The starting design was a 114-residue nanobody that sat against a mostly helical surface of an ANTAR domain-containing protein from an unclassified Streptomyces, using all three CDRs and part of its framework. All structures and binding outcomes here were computed, and none was checked by experiment.

The target sequence, possibly just one domain of the protein: MQPDACEPQSAPDATEASEAQAALETEIARLRDSMGARAGIDQAVGVILTMGRMTPAEAWDVLREVSMRTDVTVRQVARQLVEYARSGELPRPVRDELERQVMRRGPDGR

The starting nanobody: DVQLQESGGGLVQAGGSLRLSCAASGSLSGFDRVGWWRQAPGKEREFVARIKSNGSIELADSVKGRFTISIDSAENTLALQMNRLKPEDTAVYYCFAFDINAYWGQGTQVTVSS

The two are predicted to dock like this:
Amino acid sequence: MQPDACEPQSAPDATEASEAQAALETEIARLRDSMGARAGIDQAVGVILTMGRMTPAEAWDVLREVSMRTDVTVRQVARQLVEYARSGELPRPVRDELERQVMRRGPDGR
Amino acid sequence: DVQLQESGGGLVQAGGSLRLSCAASGSLSGFDRVGWWRQAPGKEREFVARIKSNGSIELADSVKGRFTISIDSAENTLALQMNRLKPEDTAVYYCFAFDINAYWGQGTQVTVSS
Repeated sequence: MQPDACEPQSAPDATEASEAQAALETEIARLRDSMGARAGIDQAVGVILTMGRMTPAEAWDVLREVSMRTDVTVRQVARQLVEYARSGELPRPVRDELERQVMRRGPDGR
Repeated sequence: DVQLQESGGGLVQAGGSLRLSCAASGSLSGFDRVGWWRQAPGKEREFVARIKSNGSIELADSVKGRFTISIDSAENTLALQMNRLKPEDTAVYYCFAFDINAYWGQGTQVTVSS
């Protein structure tokens, strides 16, 4: 879909129009990527809070701690947890740390 | 939904032995890992032992050589044999089963007197 710019007689030269279109497409891609990363993190928080029957804040703390202790980014841990929920597959270092963090926060034992 | 129930705790003198058992309402073989955690008064809960779905067994360094973990598939129970017990082994022991969901029991008290 073309931008709704009403240009009089002199249209932007081909270089300026091409650069404007590229900038818009870059911005759209950036927004889509940002939304996808946030959705993945929210999905991972949902997996954790269901797994350990904890609050969303506690589930976020688990995600953050797993990321820090395994030296894997929050985004990548989140992706792995979503895949874990689908397939049962989770890399061993992340799986070991997930168990530790969930069990530390078990009922009444914090 | 799986329910876990620990048993076999009690009071024992240092150097003694206890065998803990964990009965499960669902098949233990279906979990990625099953095992034991413990919590001493005023301390954080700590890992004791686990069996993973590939058959591998891991024990905390503090219990290696003294504790043995096993599954009885016929009875669908998880066991923790604890030998040469020390006062520092005093804790509530929790059975756990871990997959996409985490399950744990109410715990059984183990007290080791000096």

Residues are numbered sequentially along each chain, not by an antibody scheme. CDR1 and CDR2 faced the target's charged Arg92, Arg95, Asp96 and Glu99. CDR3 lay across a more hydrophobic patch around the target's Met51, Tyr84 and Leu98, while the framework's Trp37, Arg45 and Trp104 met the target from Glu99 to Pro107.

The first candidate was p.Asp32Asn in CDR1, where the aspartate leaned against the target's Arg95 and formed a salt bridge with it. It was predicted to bind far worse than the starting design, and the complex could not be modelled reliably. Asparagine is nearly the same shape as aspartate but neutral, which suggests that the charge mattered.

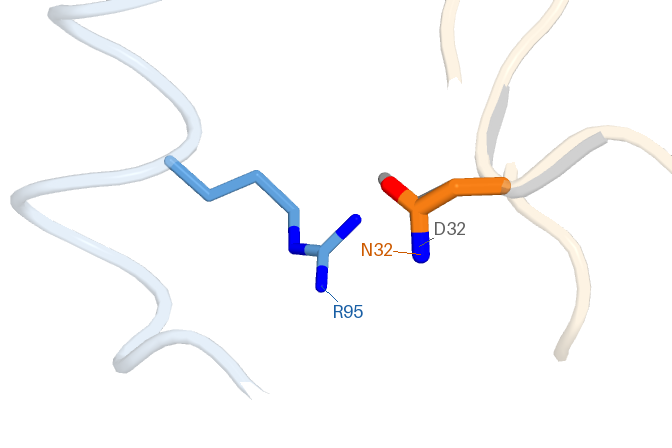
The p.Asp32Asn variant laid onto the starting pose near the target's Arg95, with the old side chain gray, the new one orange and target residues blue. Dashes in these pictures mark polar contacts in a single prediction; the description keeps to bonds found in a majority of the models.

In CDR3, p.Phe98Asp replaced a ring that rested against the target's Met51, Leu98 and Glu99. The calculation strongly disfavored it and gave no dependable placement. A carboxylate here would probably lose its water among hydrophobic side chains while also facing the negative charge of the target's Glu99.

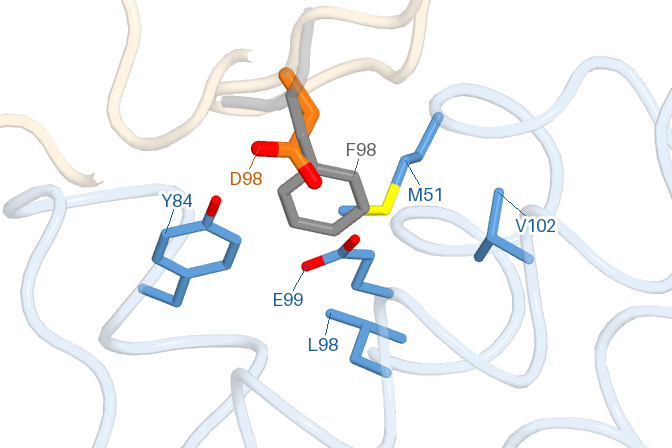
The p.Phe98Asp variant laid onto the starting pose, with the target's Met51, Tyr84, Leu98, Glu99 and Val102.

Next came p.Arg33Pro/p.Asn54Asp/p.Ala102Leu. The binder's Arg33 formed salt bridges with the target's Asp96 and Glu99 and lay against the like-charged Arg95, while its Asn54 had no consistent partner. Its Ala102 touched the target's Met51 and made backbone hydrogen bonds to that residue and Arg53. Predicted affinity decreased sharply, leaving the binding mode uncertain. Proline may have distorted CDR1, or leucine may have crowded the close backbone pairing, but the effects cannot be separated.

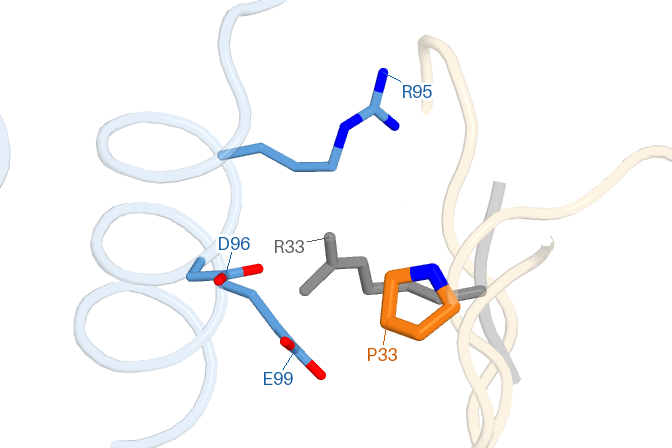
Close-up of p.Arg33Pro with the target's Arg95, Asp96 and Glu99.

In p.Arg50Leu/p.Lys52Met/p.Tyr103Phe, the binder's Arg50 had paired with the target's Glu99 near Arg100, and its Lys52 with the target's Asp96 near Arg92. Its Tyr103 only grazed the target's Arg53. This candidate underperformed badly in silico, with no trustworthy geometry. A plausible cause is that the hydrophobic replacements left the target's acids without partners in CDR2.

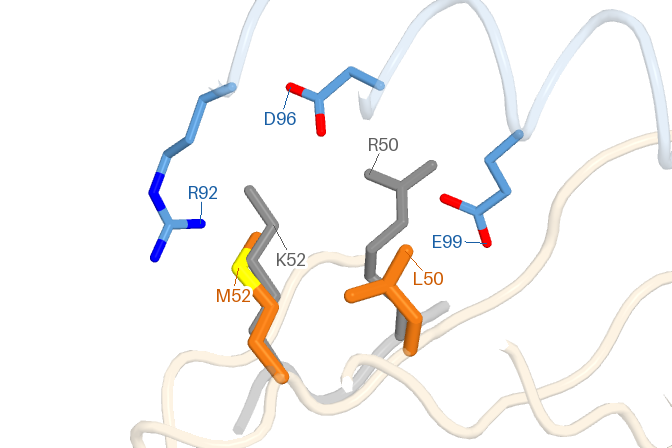
Close-up of p.Lys52Met and p.Arg50Leu with the target's Arg92, Asp96 and Glu99.

The combination p.Arg33Asn/p.Arg50Pro/p.Glu58Asp changed both binder arginines that paired with the target's Glu99, along with a CDR2 glutamate that formed a salt bridge with the target's Arg92 close to Asp96. It was predicted to be severely damaging, and no well-defined complex emerged. The loss of positive charge could be responsible, as could a proline within a strand of the nanobody.

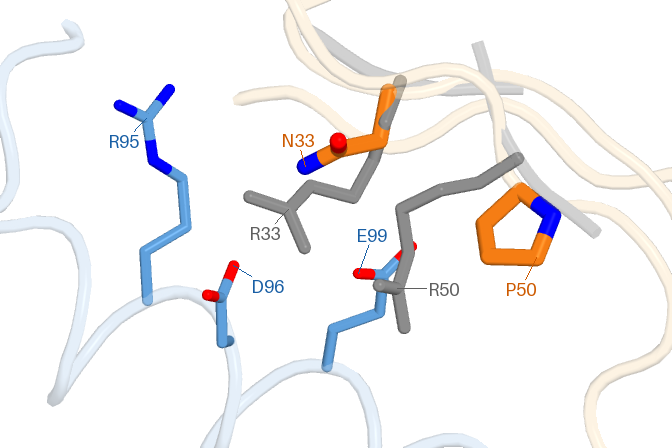
Close-up of p.Arg33Asn and p.Arg50Pro with the target's Arg95, Asp96 and Glu99.

With p.Asp32Gln, the aspartate paired with the target's Arg95 became a longer amide. Predicted affinity fell steeply, and the nanobody's position was unresolved. Since neither amide could stand in for aspartate, the starting interface seems to have needed a negative charge here.

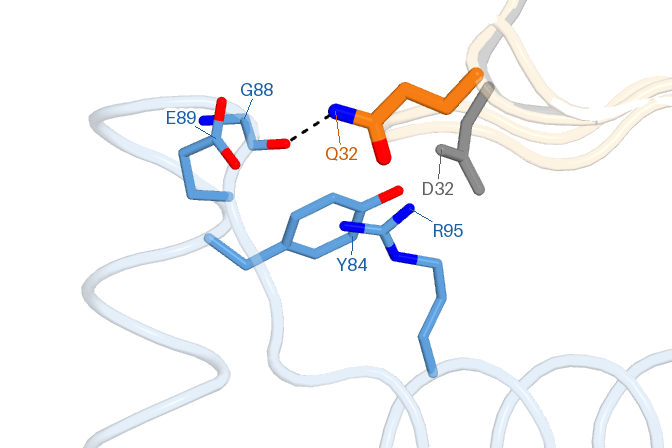
Close-up of p.Asp32Gln with the target's Tyr84, Gly88, Glu89 and Arg95.

The candidate p.Phe96Leu/p.Asp99Leu/p.Ile100Thr altered CDR3. The binder's Phe96 lay against the target's Glu99 and Met103. Its Asp99 and Ile100 both made backbone hydrogen bonds to the target's Tyr84, and the isoleucine also nestled against Tyr84 and Ala85. The result was predicted to bind much worse, with no contacts reliable enough to read. Smaller side chains at binder positions 96 and 100 may have given up too much hydrophobic surface.

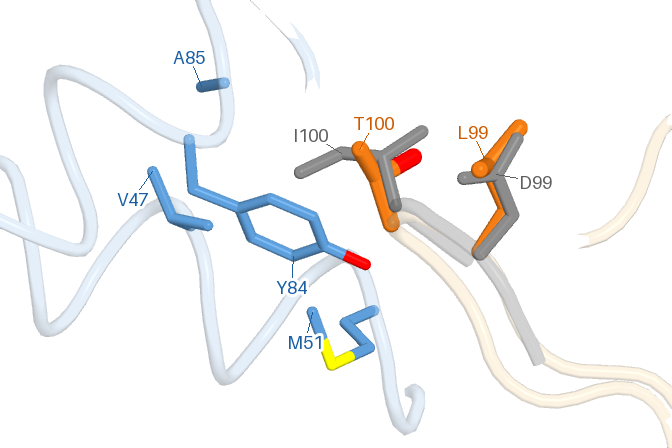
The p.Ile100Thr and p.Asp99Leu mutations laid onto the starting pose, with the target's Val47, Met51, Tyr84 and Ala85.

In p.Phe98Leu/p.Asp99Leu/p.Ile100Met, the ring beside the target's Met51 and Leu98 was replaced, together with both residues bonded to its Tyr84. This was heavily disfavored by the calculation, which could not settle on a complex. All the new side chains were hydrophobic, so that property alone was apparently insufficient, and shape probably mattered too.

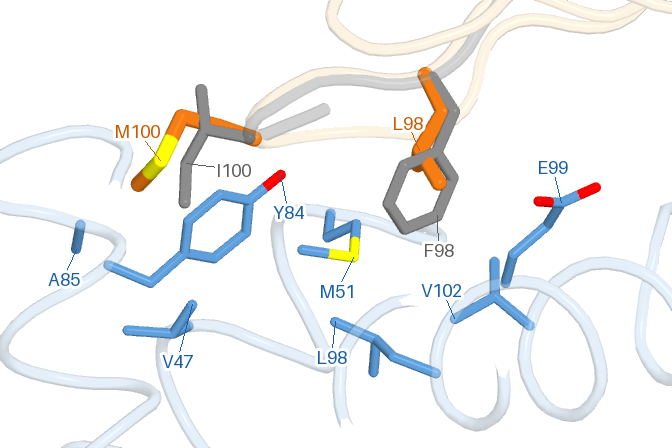
The p.Phe98Leu and p.Ile100Met mutations laid onto the starting pose, with target residues including Met51, Tyr84, Ala85 and Leu98.

The candidate p.Phe96Ile/p.Asp99Glu/p.Ile100Met exchanged the ring against the target's Glu99 and Met103, and again changed the pair beside its Tyr84. It underperformed the starting design by a wide margin in silico, and its placement was doubtful. Keeping an acid at binder position 99 did not rescue the combination. Loss of the flat ring is one possible cause, though it was never tested alone.

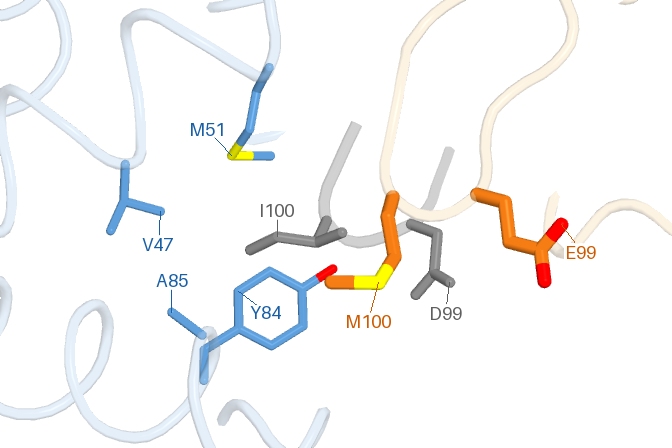
Close-up of p.Ile100Met and p.Asp99Glu with the target's Val47, Met51, Tyr84 and Ala85.

The single mutation p.Asp99Pro changed a binder residue whose contact with the target's Tyr84 ran through its backbone. It was predicted to bind worse, though the drop was less severe than the earlier ones. No reliable arrangement emerged, but proline restricts the backbone and may have forced CDR3 out of shape.

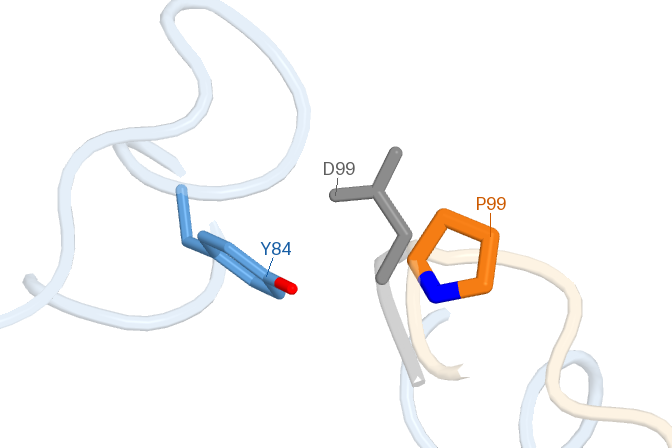
Close-up of p.Asp99Pro with the target's Tyr84.

In p.Asp32Tyr/p.Glu58Phe/p.Phe98His, aromatic residues replaced the acids paired with the target's Arg95 and Arg92, and histidine replaced the ring against its Met51, Leu98 and Glu99. Predicted affinity decreased greatly, and the modelled complex was too uncertain to interpret. This fits the earlier results at binder positions 32 and 98, without showing which change cost most.

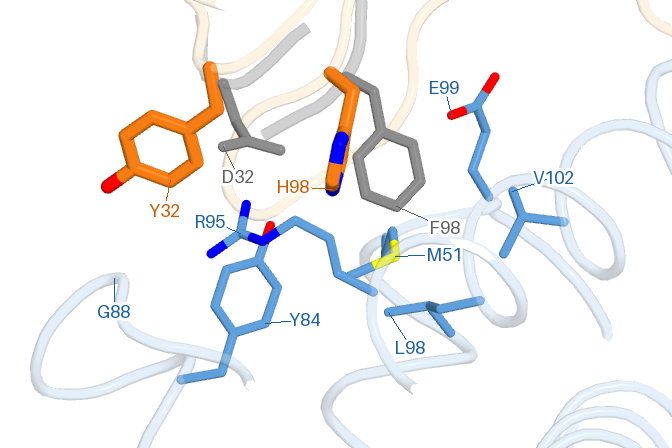
The p.Phe98His and p.Asp32Tyr mutations laid onto the starting pose, with target residues including Met51, Tyr84, Arg95 and Leu98.

Then p.Arg33Ser shortened the CDR1 residue that formed salt bridges with the target's Asp96 and Glu99 while lying against its Arg95. This was predicted to bind better and became the best design so far. The serine hydrogen-bonded to the target's Glu99. Elsewhere, the binder's Asp32 gained a hydrogen bond to the target's Tyr84, its Arg50 settled against the target's Glu99, and its Phe98 reached the target's Met103. Hydrogen bonds from the binder's Trp37 to the target's Glu99 and from its Arg45 to the target's Met103 backbone were lost, as was its Glu58 salt bridge.

Serine probably relieved crowding and repulsion at the target's Arg95 while keeping a polar link to the helix. Proline and asparagine had also removed the charge, but they have different shapes and came with other mutations.

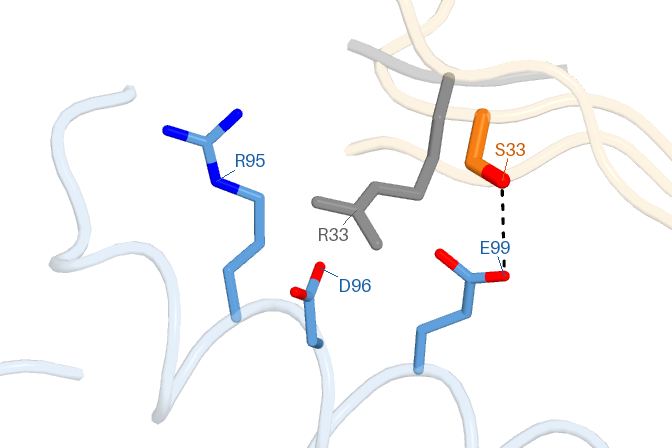
Close-up of p.Arg33Ser with the target's Arg95, Asp96 and Glu99.

On that background came p.Lys52Arg/p.Asp99Gly/p.Asn101Leu. The binder's Lys52 paired with the target's Asp96 near Arg92, its Asp99 made the backbone bond to the target's Tyr84, and its Asn101 brushed the target's Met51. The calculation favored this candidate, and all three mutations were carried forward.

The new Arg52 kept the salt bridge and lay against the target's Arg92, as flat guanidinium groups can despite their like charge. The binder's Leu101 found the target's Thr50, while its Gly99 only skimmed the target's Met51 and Tyr84. The binder's Asp32 now also rested against Tyr84, and its Ala102 regained the backbone bond to the target's Arg53, although its Phe98 lost a contact with the target's Val102. The added packing may explain the gain, but no single mutation can be credited. The backbone bond at binder position 99 was evidently dispensable here, which suggests that proline's problem had been rigidity.

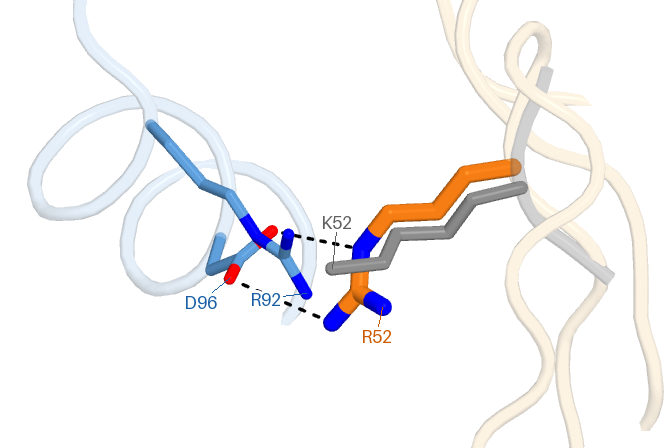
Close-up of p.Lys52Arg with the target's Arg92 and Asp96.

The mutation p.Glu58Asp, now on its own, shortened a binder side chain that no longer had a regular partner. It was predicted to be tolerated, with essentially no change from the best design so far, and was not kept. The aspartate sat near the target's like-charged Asp96 and made no favorable contact, so this position seemed to contribute little by then.

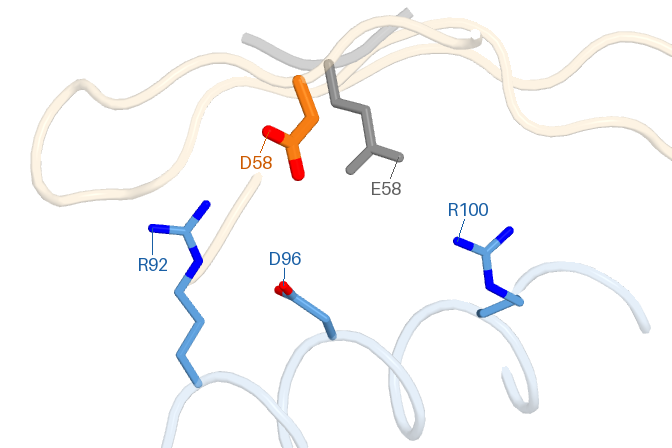
Close-up of p.Glu58Asp with the target's Arg92, Asp96 and Arg100.

In p.Arg50Lys/p.Asn54Asp/p.Ile100Leu, the binder's Arg50 had by now been bridging the target's Asp96 and Glu99, close to its Arg100. The binder's Asn54 lightly touched the target's Arg92, and its Ile100 lay against the target's Tyr84 and Ala85. This candidate outperformed the best design so far in silico and took its place.

The new Lys50 kept both salt bridges without the close approach to the target's Arg100, and Asp54 formed a salt bridge with the target's Arg92. The binder's Leu100 kept the backbone bond and packing with the target's Tyr84 but lost Ala85. Better charge matching is a likely explanation, although the mutations were not separated. Asp54 had also been in a strongly disfavored combination, so that outcome may have come from its companions.

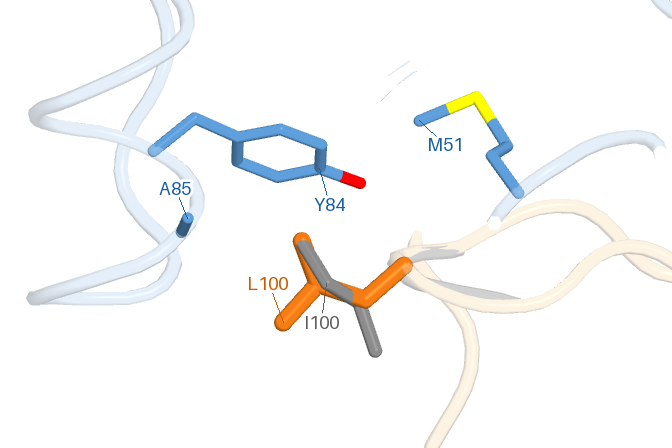
Close-up of p.Ile100Leu with the target's Met51, Tyr84 and Ala85.

The mutation p.Phe96Tyr added a hydroxyl to the CDR3 ring lying against the target's Glu99 and Met103. Predicted affinity stayed about the same, and the phenylalanine was retained. Tyrosine preserved the packing and added a hydrogen bond to the target's Glu99, perhaps gaining little because that acid already had partners in the binder's Ser33 and Lys50.

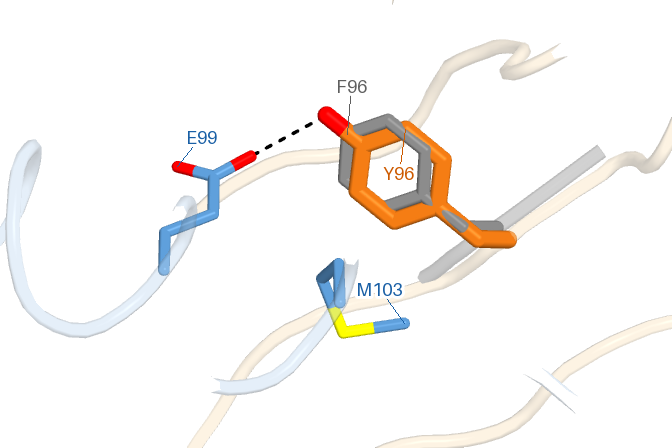
Close-up of p.Phe96Tyr with the target's Glu99 and Met103.

The best design overall was therefore p.Arg33Ser/p.Arg50Lys/p.Lys52Arg/p.Asn54Asp/p.Asp99Gly/p.Ile100Leu/p.Asn101Leu. It was predicted to bind far better than the starting design, and its interface was modelled with confidence.

Its sequence: DVQLQESGGGLVQAGGSLRLSCAASGSLSGFDSVGWWRQAPGKEREFVAKIRSDGSIELADSVKGRFTISIDSAENTLALQMNRLKPEDTAVYYCFAFGLLAYWGQGTQVTVSS

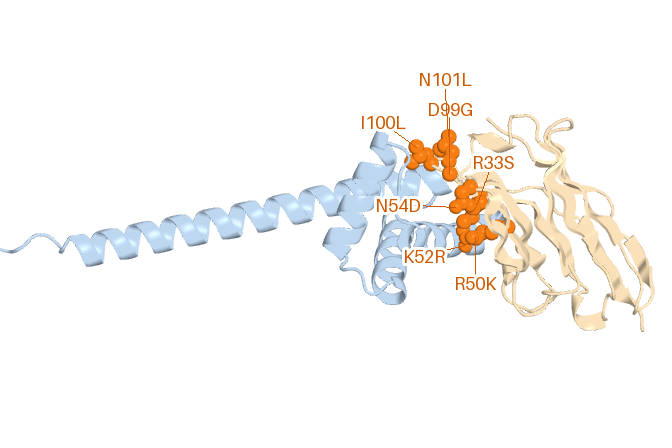
The whole final complex, with the target pale blue, the binder pale orange and the side chains that differ from the start as orange spheres.

Against this target, the predictions favor a binder that matches the charges along one helix. Basic residues at binder positions 50 and 52 served the target's Asp96 and Glu99, a small serine at 33 bonded to Glu99, and an aspartate at 54 paired with the target's Arg92. Aspartate was also preferred at binder position 32, although in the final model it lay against the target's Tyr84 and Arg95 and hydrogen-bonded to the tyrosine, without its original salt bridge.

Beside those charges, the predictions favor aromatic rings at binder positions 96 and 98, over the target's Met51, Leu98, Glu99 and Met103. The favored CDR3 continued with a flexible glycine at 99, leucines at 100 and 101 against the target's Tyr84 and Thr50, and a small alanine at 102 whose backbone paired with the target's Met51. The framework's Trp37, Arg45 and Trp104, never varied, covered the target from Arg100 to Pro107. The predictions argue against neutralizing binder position 32, a long basic side chain at 33, an acid at 98 and proline at 99. Less directly, since these were only tried in combinations, they also argue against stripping CDR2 of its positive charges or replacing the CDR3 rings with aliphatic side chains.